Q: What is the starting design, and how does it sit on its target?
The target, a phage tail assembly protein from Roseobacteraceae, or possibly one domain of it: MNIERTKTFELKFPITHKGEEIKSLTLRRAKMSDVKKITSAKEEDMFDAILQAIADLAGKPLELMDEIDPEDYKPMLDWGQEMLGKFSAN
The binder, a 124-residue nanobody numbered sequentially along its chain: QVQLQESGGGLVQAGGSLRLSCAASGRTVSTYAMGWFRQAPGKEREFVATVDWSGSLIVYADFVKGRFTLSRDNAKNMVYLQMNSLKPEDTAVYYCGAREGIYGVGRVDSVDYWGQGTQVTVSS

Predicted structure:
Amino acid sequence: MNIERTKTFELKFPITHKGEEIKSLTLRRAKMSDVKKITSAKEEDMFDAILQAIADLAGKPLELMDEIDPEDYKPMLDWGQEMLGKFSAN
Amino acid sequence: QVQLQESGGGLVQAGGSLRLSCAASGRTVSTYAMGWFRQAPGKEREFVATVDWSGSLIVYADFVKGRFTLSRDNAKNMVYLQMNSLKPEDTAVYYCGAREGIYGVGRVDSVDYWGQGTQVTVSS
């Protein structure tokens, strides 16, 4: 069975973090422990919980996420949302 | 450097609807998370709904339970809050808030820019 366990996202706008240029990020698939961190967060903290979860999937510190161009963040967010489940409720 | 102006408030009967607008001006407001908060007399300001810069990620406070719908139009630098099935307990001043970056804007102390507020009054 060929199930993708990780996904690599190329950055249109590479970043430099602690002196090293980063041109891509590789995200692992979410585990239930990642999902539980999201579902246990208060609504007012939900965005930051999702951002932390994406950082965890990438194996990167949260402050690196601050350096990522929003256009490069969007595909990672979309991929992560599918794995972590919906968190928007209309 | 970023200015926010709410509009659309008013007096409405319980069960009615209102649509709030937040007009944003200033540099690159399209890269900001935007949110709605409200403050009733004698109470602290509280989170209502928030949307990321792209419009894809939206989070609502539990107490609006599908009655409110948040949307954004980056071409017009507008954020809207459609409020349906309004209750007297929804009476408050509604504030638009903005936070730069990909972070959420659900905490009052995380807001970088506030609007002046628009009064919503729901009569029984």

A: It has no reliable placement on the target. All structures and outcomes here are a structural model's predictions, plausible but untested by experiment. Each variant edits the nanobody and is compared with the parent sequence, the best design so far.

Q: What does V51I do in CDR2?

A: It scores level with the parent sequence and is not kept. The extra methylene leaves the nanobody without a settled pose, so there are no contacts to compare.

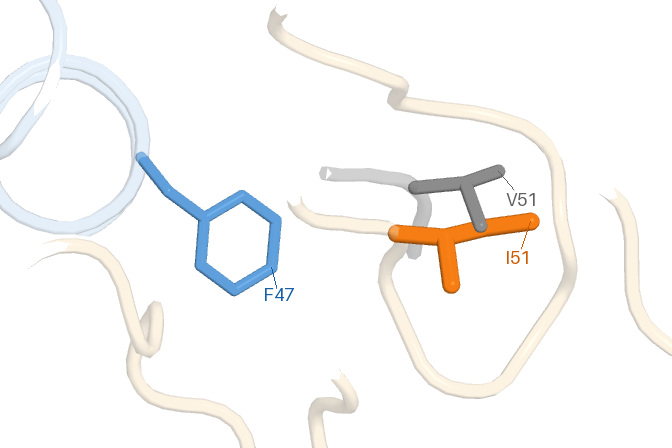
V51I near target F47, with the old side chain in gray, the new one in orange and target residues in blue. Throughout, dashed lines are the polar contacts of just the one model drawn; the text goes by what most predictions agree on, which may be fewer bonds.

Q: What about D52N+I102M+Y103Q+G104N?

A: Predicted affinity decreases, and the edits are dropped. They neutralize an acid in CDR2 and make CDR3 more polar, but with neither design convincingly docked, contacts cannot explain the decline.

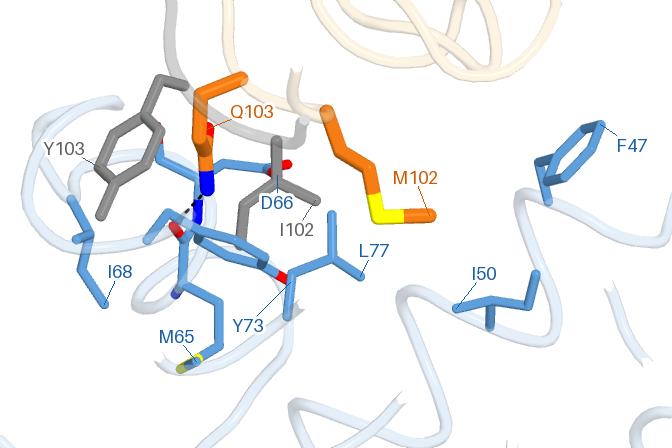
Y103Q and I102M near target F47, M65, D66 and Y73, with the old binder laid onto the new pose.

Q: And S30Y+A33T+W53R+I102L, spread over the three CDRs?

A: The modelled interaction gets far stronger, and this becomes the parent sequence. The nanobody now settles on a mostly helical surface. Its T33 rests against target F47, its R53 forms a salt bridge with target D66, and its L102 nestles among target L62, M65, D66 and Y73. Binder Y30 has no lasting contact. Charge pairing and hydrophobic contact plausibly both help, though this variant cannot divide the credit.

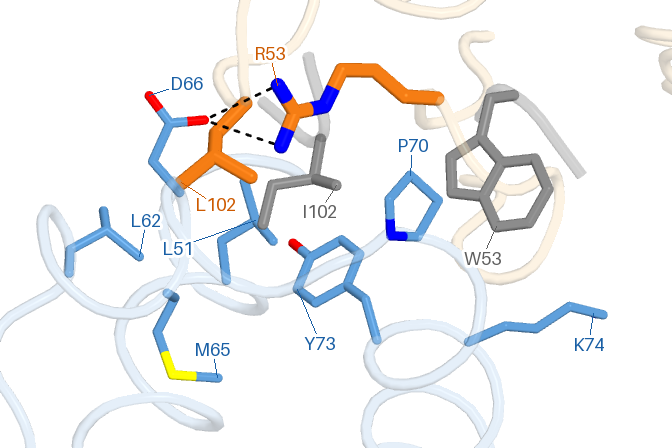
I102L and W53R beside target L62, M65, D66 and Y73.

Q: How does I58F in CDR2 fare?

A: It scores far below the parent sequence and is discarded. The isoleucine only grazes target F87 and S88, yet with phenylalanine the pose becomes uncertain. The ring may be too bulky here, but such faint contacts do not establish that.

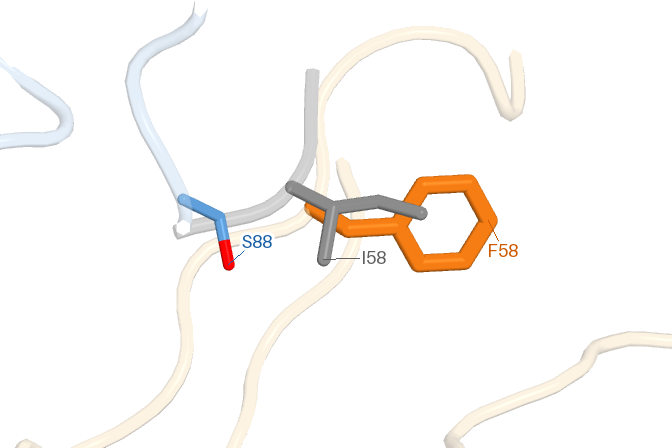
I58F near target S88.

Q: What happens with V59M, next door?

A: Predicted affinity is lower, so valine stays. Both side chains lie against target M46 and F47. Elsewhere, the backbone of binder L102 gains a hydrogen bond to target D66, while binder R107 loses its contact and salt bridge with target E44. The longer methionine may nudge the nanobody into a poorer fit.

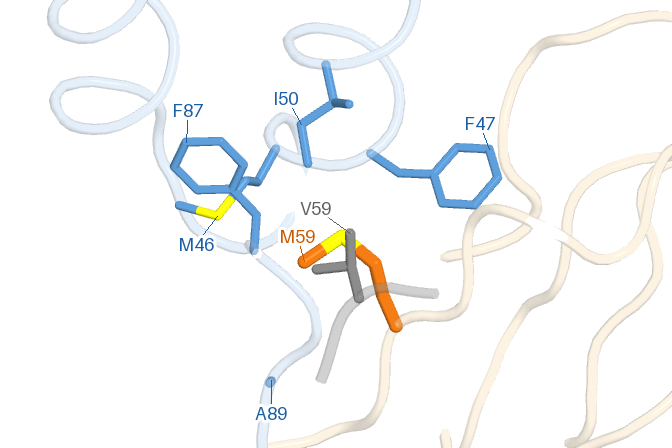
V59M beside target M46, F47 and I50.

Q: What comes of S56R+L102N+Y103D+G104I?

A: This set is predicted to impair binding severely and is dropped. No dependable pose remains. In the parent sequence, CDR2's S56 hydrogen-bonds to target D78 and Q81. In CDR3, L102 fills a largely hydrophobic patch, Y103 touches target D48 and L62, and the G104 backbone bonds to that same D48. Crowding, lost hydrophobic contact or an acid placed near an acid could each contribute.

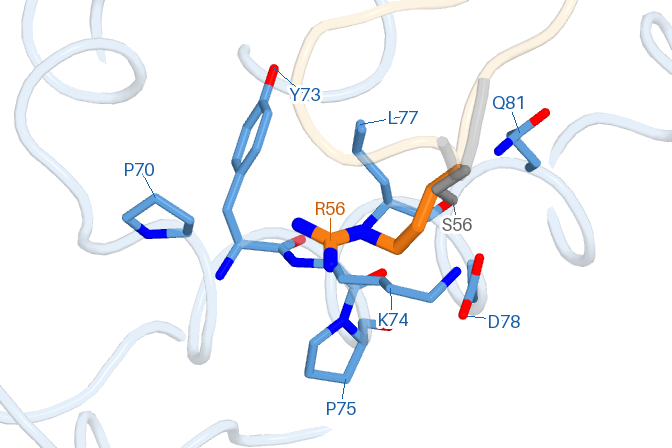
S56R near target L77, D78 and Q81, with the variant laid onto the earlier design's pose.

Q: And Y103K in CDR3?

A: Predicted affinity increases, and the lysine is carried forward. Tyrosine touches target D48 and L62, whereas lysine here touches just D48. A positive charge probably suits this acidic neighborhood, although no salt bridge appears.

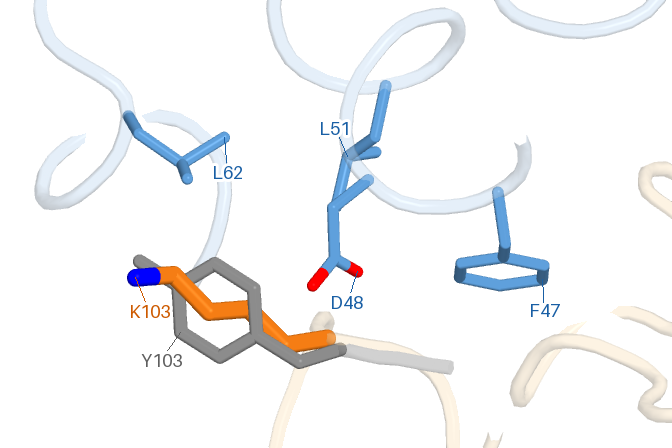
Y103K beside target D48 and L62.

Q: What does T33A do in CDR1?

A: The modelled interaction gets much weaker, so threonine stays. It only brushes target F47 in the parent sequence, and alanine has no steady contact. New contacts appear elsewhere, including a hydrogen bond from binder R53 to the backbone of target I68, without making up the loss. Threonine may help seat the loops, since its light contact hardly explains so large an effect.

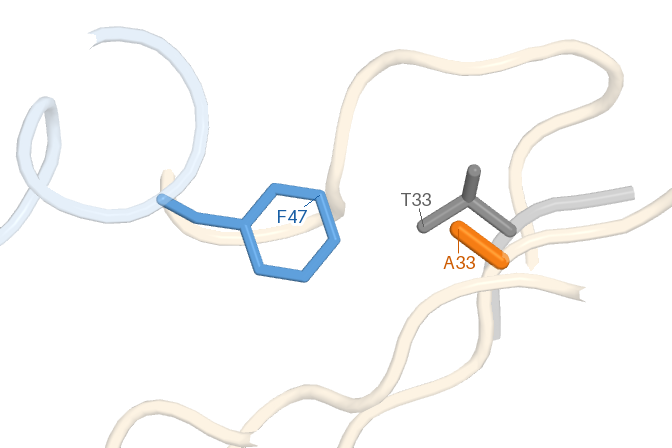
T33A near target F47.

Q: How about L102A in CDR3?

A: It scores above the parent sequence and replaces it. Leucine touches target L51, L62, M65, D66 and Y73. Alanine keeps the M65 contact and hydrogen-bonds to D66 through its backbone. Binder R53 loses its salt bridge to target D66, but binder Y30 now reaches target P70, and binder D52 meets target Y73 and L77. The smaller side chain seems to let the other loops settle closer.

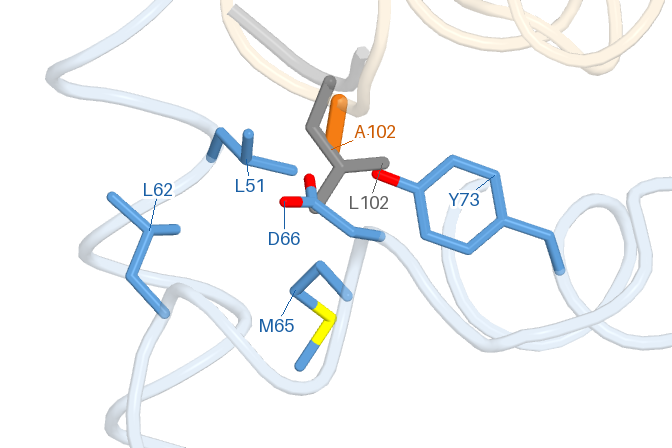
L102A among target L51, L62, M65, D66 and Y73.

Q: What is the result of Y30D+T50N+R99Q+G101R?

A: Predicted affinity decreases sharply, and none of the edits is kept. In CDR3, R101 makes a salt bridge with target D66, which glycine only skims. However, binder position 30 loses target P70, position 50 loses target F47, and position 99 loses its faint touch on target D48. Binder D52 and S54 also leave target Y73. These losses may outweigh the new charge pair, though no single edit can be blamed.

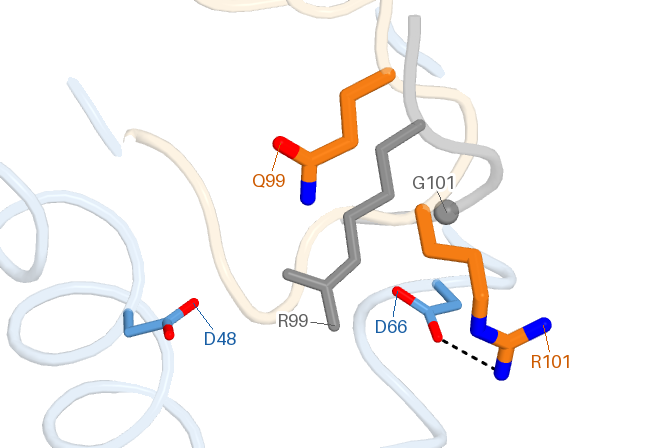
G101R and R99Q near target D48 and D66.

Q: And S54T+S56P+K103Y+R107Q?

A: This variant scores far below the parent sequence and is set aside. Its placement is unreliable. In the parent sequence, binder S54 fits against target P70, Y73 and K74, and CDR3's R107 forms salt bridges with target E44 and D45. The edits enlarge residue 54, remove two positive charges facing an acidic surface, and give position 56 a proline, which cannot donate serine's hydrogen bonds. Any of these might matter.

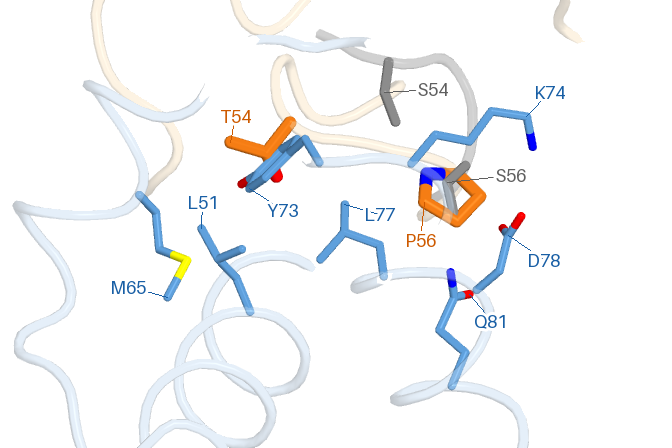
S56P and S54T near target Y73, K74, D78 and Q81, with the variant laid onto the earlier design's pose.

Q: What about T50H+S56N+L57I+G104L?

A: Predicted affinity is much lower, so the parent sequence stands. The variant fails to dock convincingly, and all four edits fall on contact positions. Binder T50 touches target F47, binder L57 lies against target F47, I50 and Q81, and binder S56 and G104 supply hydrogen bonds. Larger or differently branched side chains may not fit, but their effects cannot be separated.

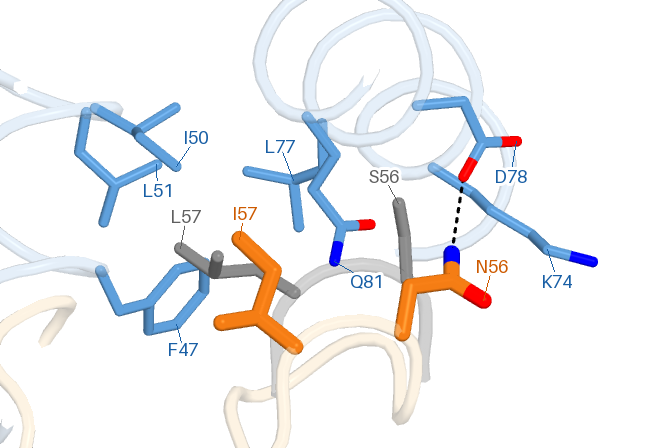
L57I and S56N near target F47, I50, D78 and Q81.

Q: How does S54D in CDR2 do?

A: It is predicted to impair binding greatly and is not kept. Serine touches target P70, Y73 and K74, while aspartate retains only K74, with no salt bridge. Binder D52 also loses target Y73, and binder R53 loses its bond to the target's I68 backbone. A charged group probably sits poorly against the proline and aromatic ring, even with a lysine nearby.

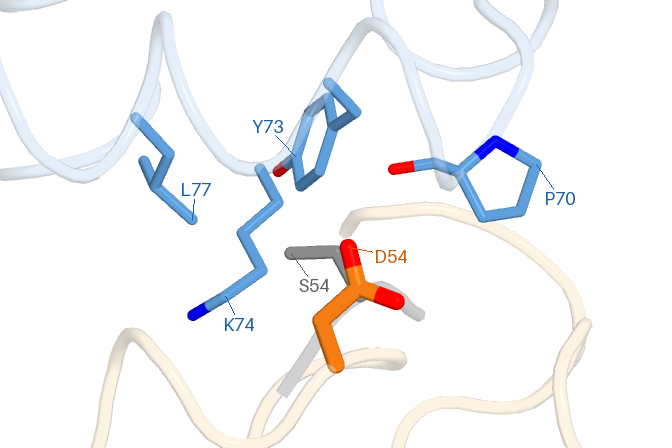
S54D beside target P70, Y73 and K74.

Q: What does G106S do in CDR3?

A: Predicted affinity is essentially unchanged, and glycine stays. Serine makes fuller contact with target E44, which glycine only grazes. There seems to be room for a small side chain, but little to gain.

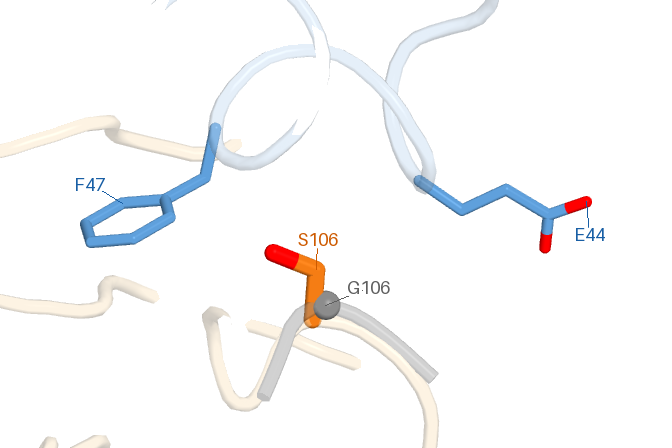
G106S near target E44 and F47.

Q: And S56T in CDR2?

A: The modelled interaction gets weaker, so serine remains. Serine touches target K74 and L77 and hydrogen-bonds to target D78 and Q81, using both side-chain and backbone atoms. Threonine lies against L77 and D78 without those bonds. It still has a hydroxyl, so its added methyl probably spoils the geometry.

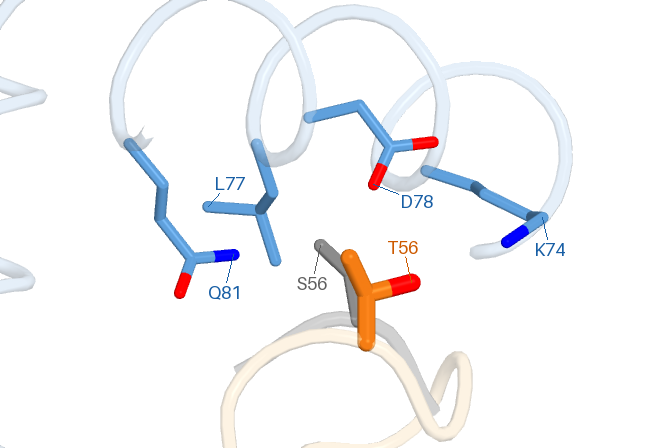
S56T beside target K74, L77, D78 and Q81.

Q: What happens with Y30S+R53W+S56G+K103R?

A: It scores far below the parent sequence and is dropped. Binder R103 gains a salt bridge to target D66. Binder W53 rests on target P70 and Y73, but lacks arginine's hydrogen bonds to the target backbone at M65 and I68. Binder S30 no longer reaches target P70, and binder G56 keeps only a backbone bond to target Q81. The thinner CDR2 hydrogen bonding is a plausible cause, though the edits come together.

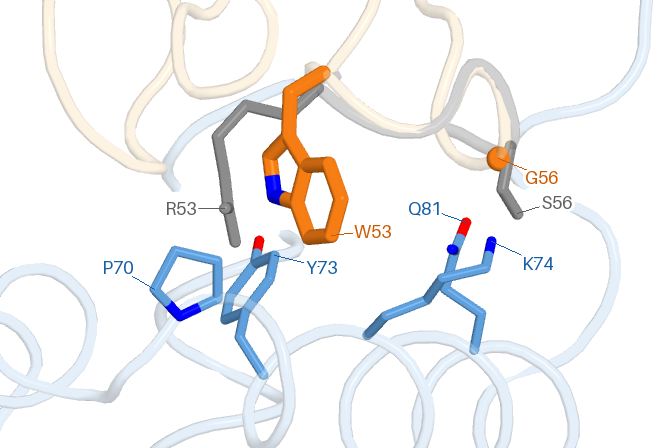
R53W and S56G near target P70, Y73, K74 and Q81, with the old binder laid onto the new pose.

Q: How does R107N in CDR3 fare?

A: It scores about the same as the parent sequence and is not adopted. Asparagine gives up the salt bridges to target E44 and D45 and only brushes E44, while binder A102 gains contact with target D66. Those bridges apparently add little, perhaps because water competes for the charges.

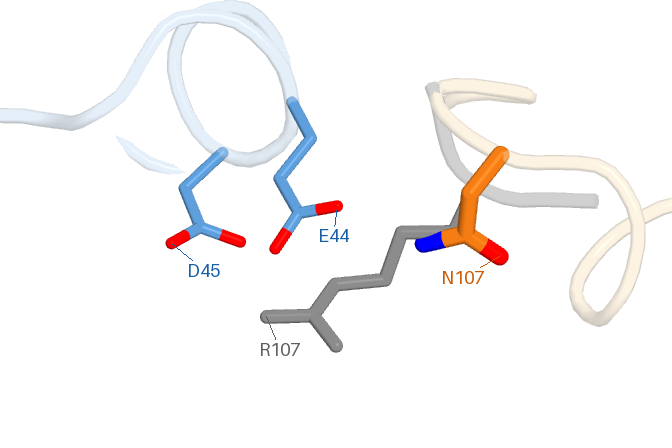
R107N near target E44 and D45.

Q: What about R53W alone, in CDR2?

A: Predicted affinity decreases steeply, and arginine stays. It lies against target Y73 and hydrogen-bonds to the target backbone at M65 and I68. With tryptophan, the pose becomes doubtful. The rigid ring probably cannot replace arginine's reach and multiple hydrogen-bond donors.

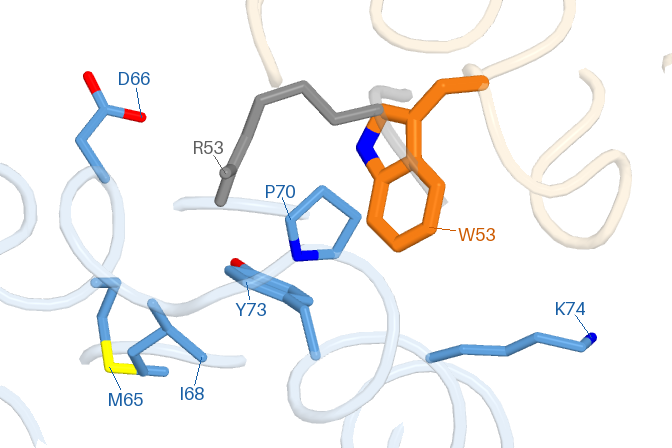
R53W near target M65, D66, I68 and Y73.

Q: Which design comes out best overall?

A: The one carrying S30Y+A33T+W53R+I102A+Y103K relative to the start. Its predicted affinity is far higher, and its interface is modelled with confidence.
Its sequence: QVQLQESGGGLVQAGGSLRLSCAASGRTVYTYTMGWFRQAPGKEREFVATVDRSGSLIVYADFVKGRFTLSRDNAKNMVYLQMNSLKPEDTAVYYCGAREGAKGVGRVDSVDYWGQGTQVTVSS

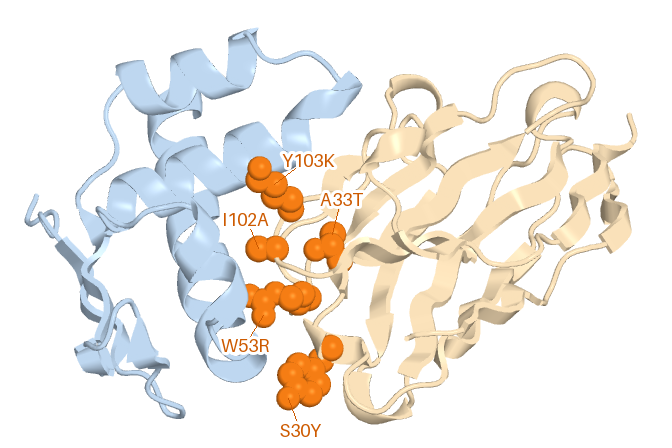
The final complex, with the target in pale blue, the binder in pale orange and side chains that differ from the start as orange spheres.

Q: What does this target want from a binder?

A: The predictions favor a close fit led by CDR2. That means arginine at binder position 53 to reach the target's M65 and I68 backbone, a small neutral serine at 54 against target P70 and Y73, and serine at 56 to bond with target D78 and Q81. Target F47 is surrounded by binder T33, T50, D52, L57 and V59, with threonine clearly preferred to alanine at 33.

In CDR3, they favor alanine over leucine at 102 and lysine over tyrosine at 103, near target D48, which the binder's G104 backbone also engages. Positions 106 and 107 tolerate the small polar replacements tried.

They disfavor alanine at 33, tryptophan at 53, aspartate at 54, and even modest added bulk at 56, 58 or 59. An extra salt bridge does not rescue variants that lose close contacts elsewhere.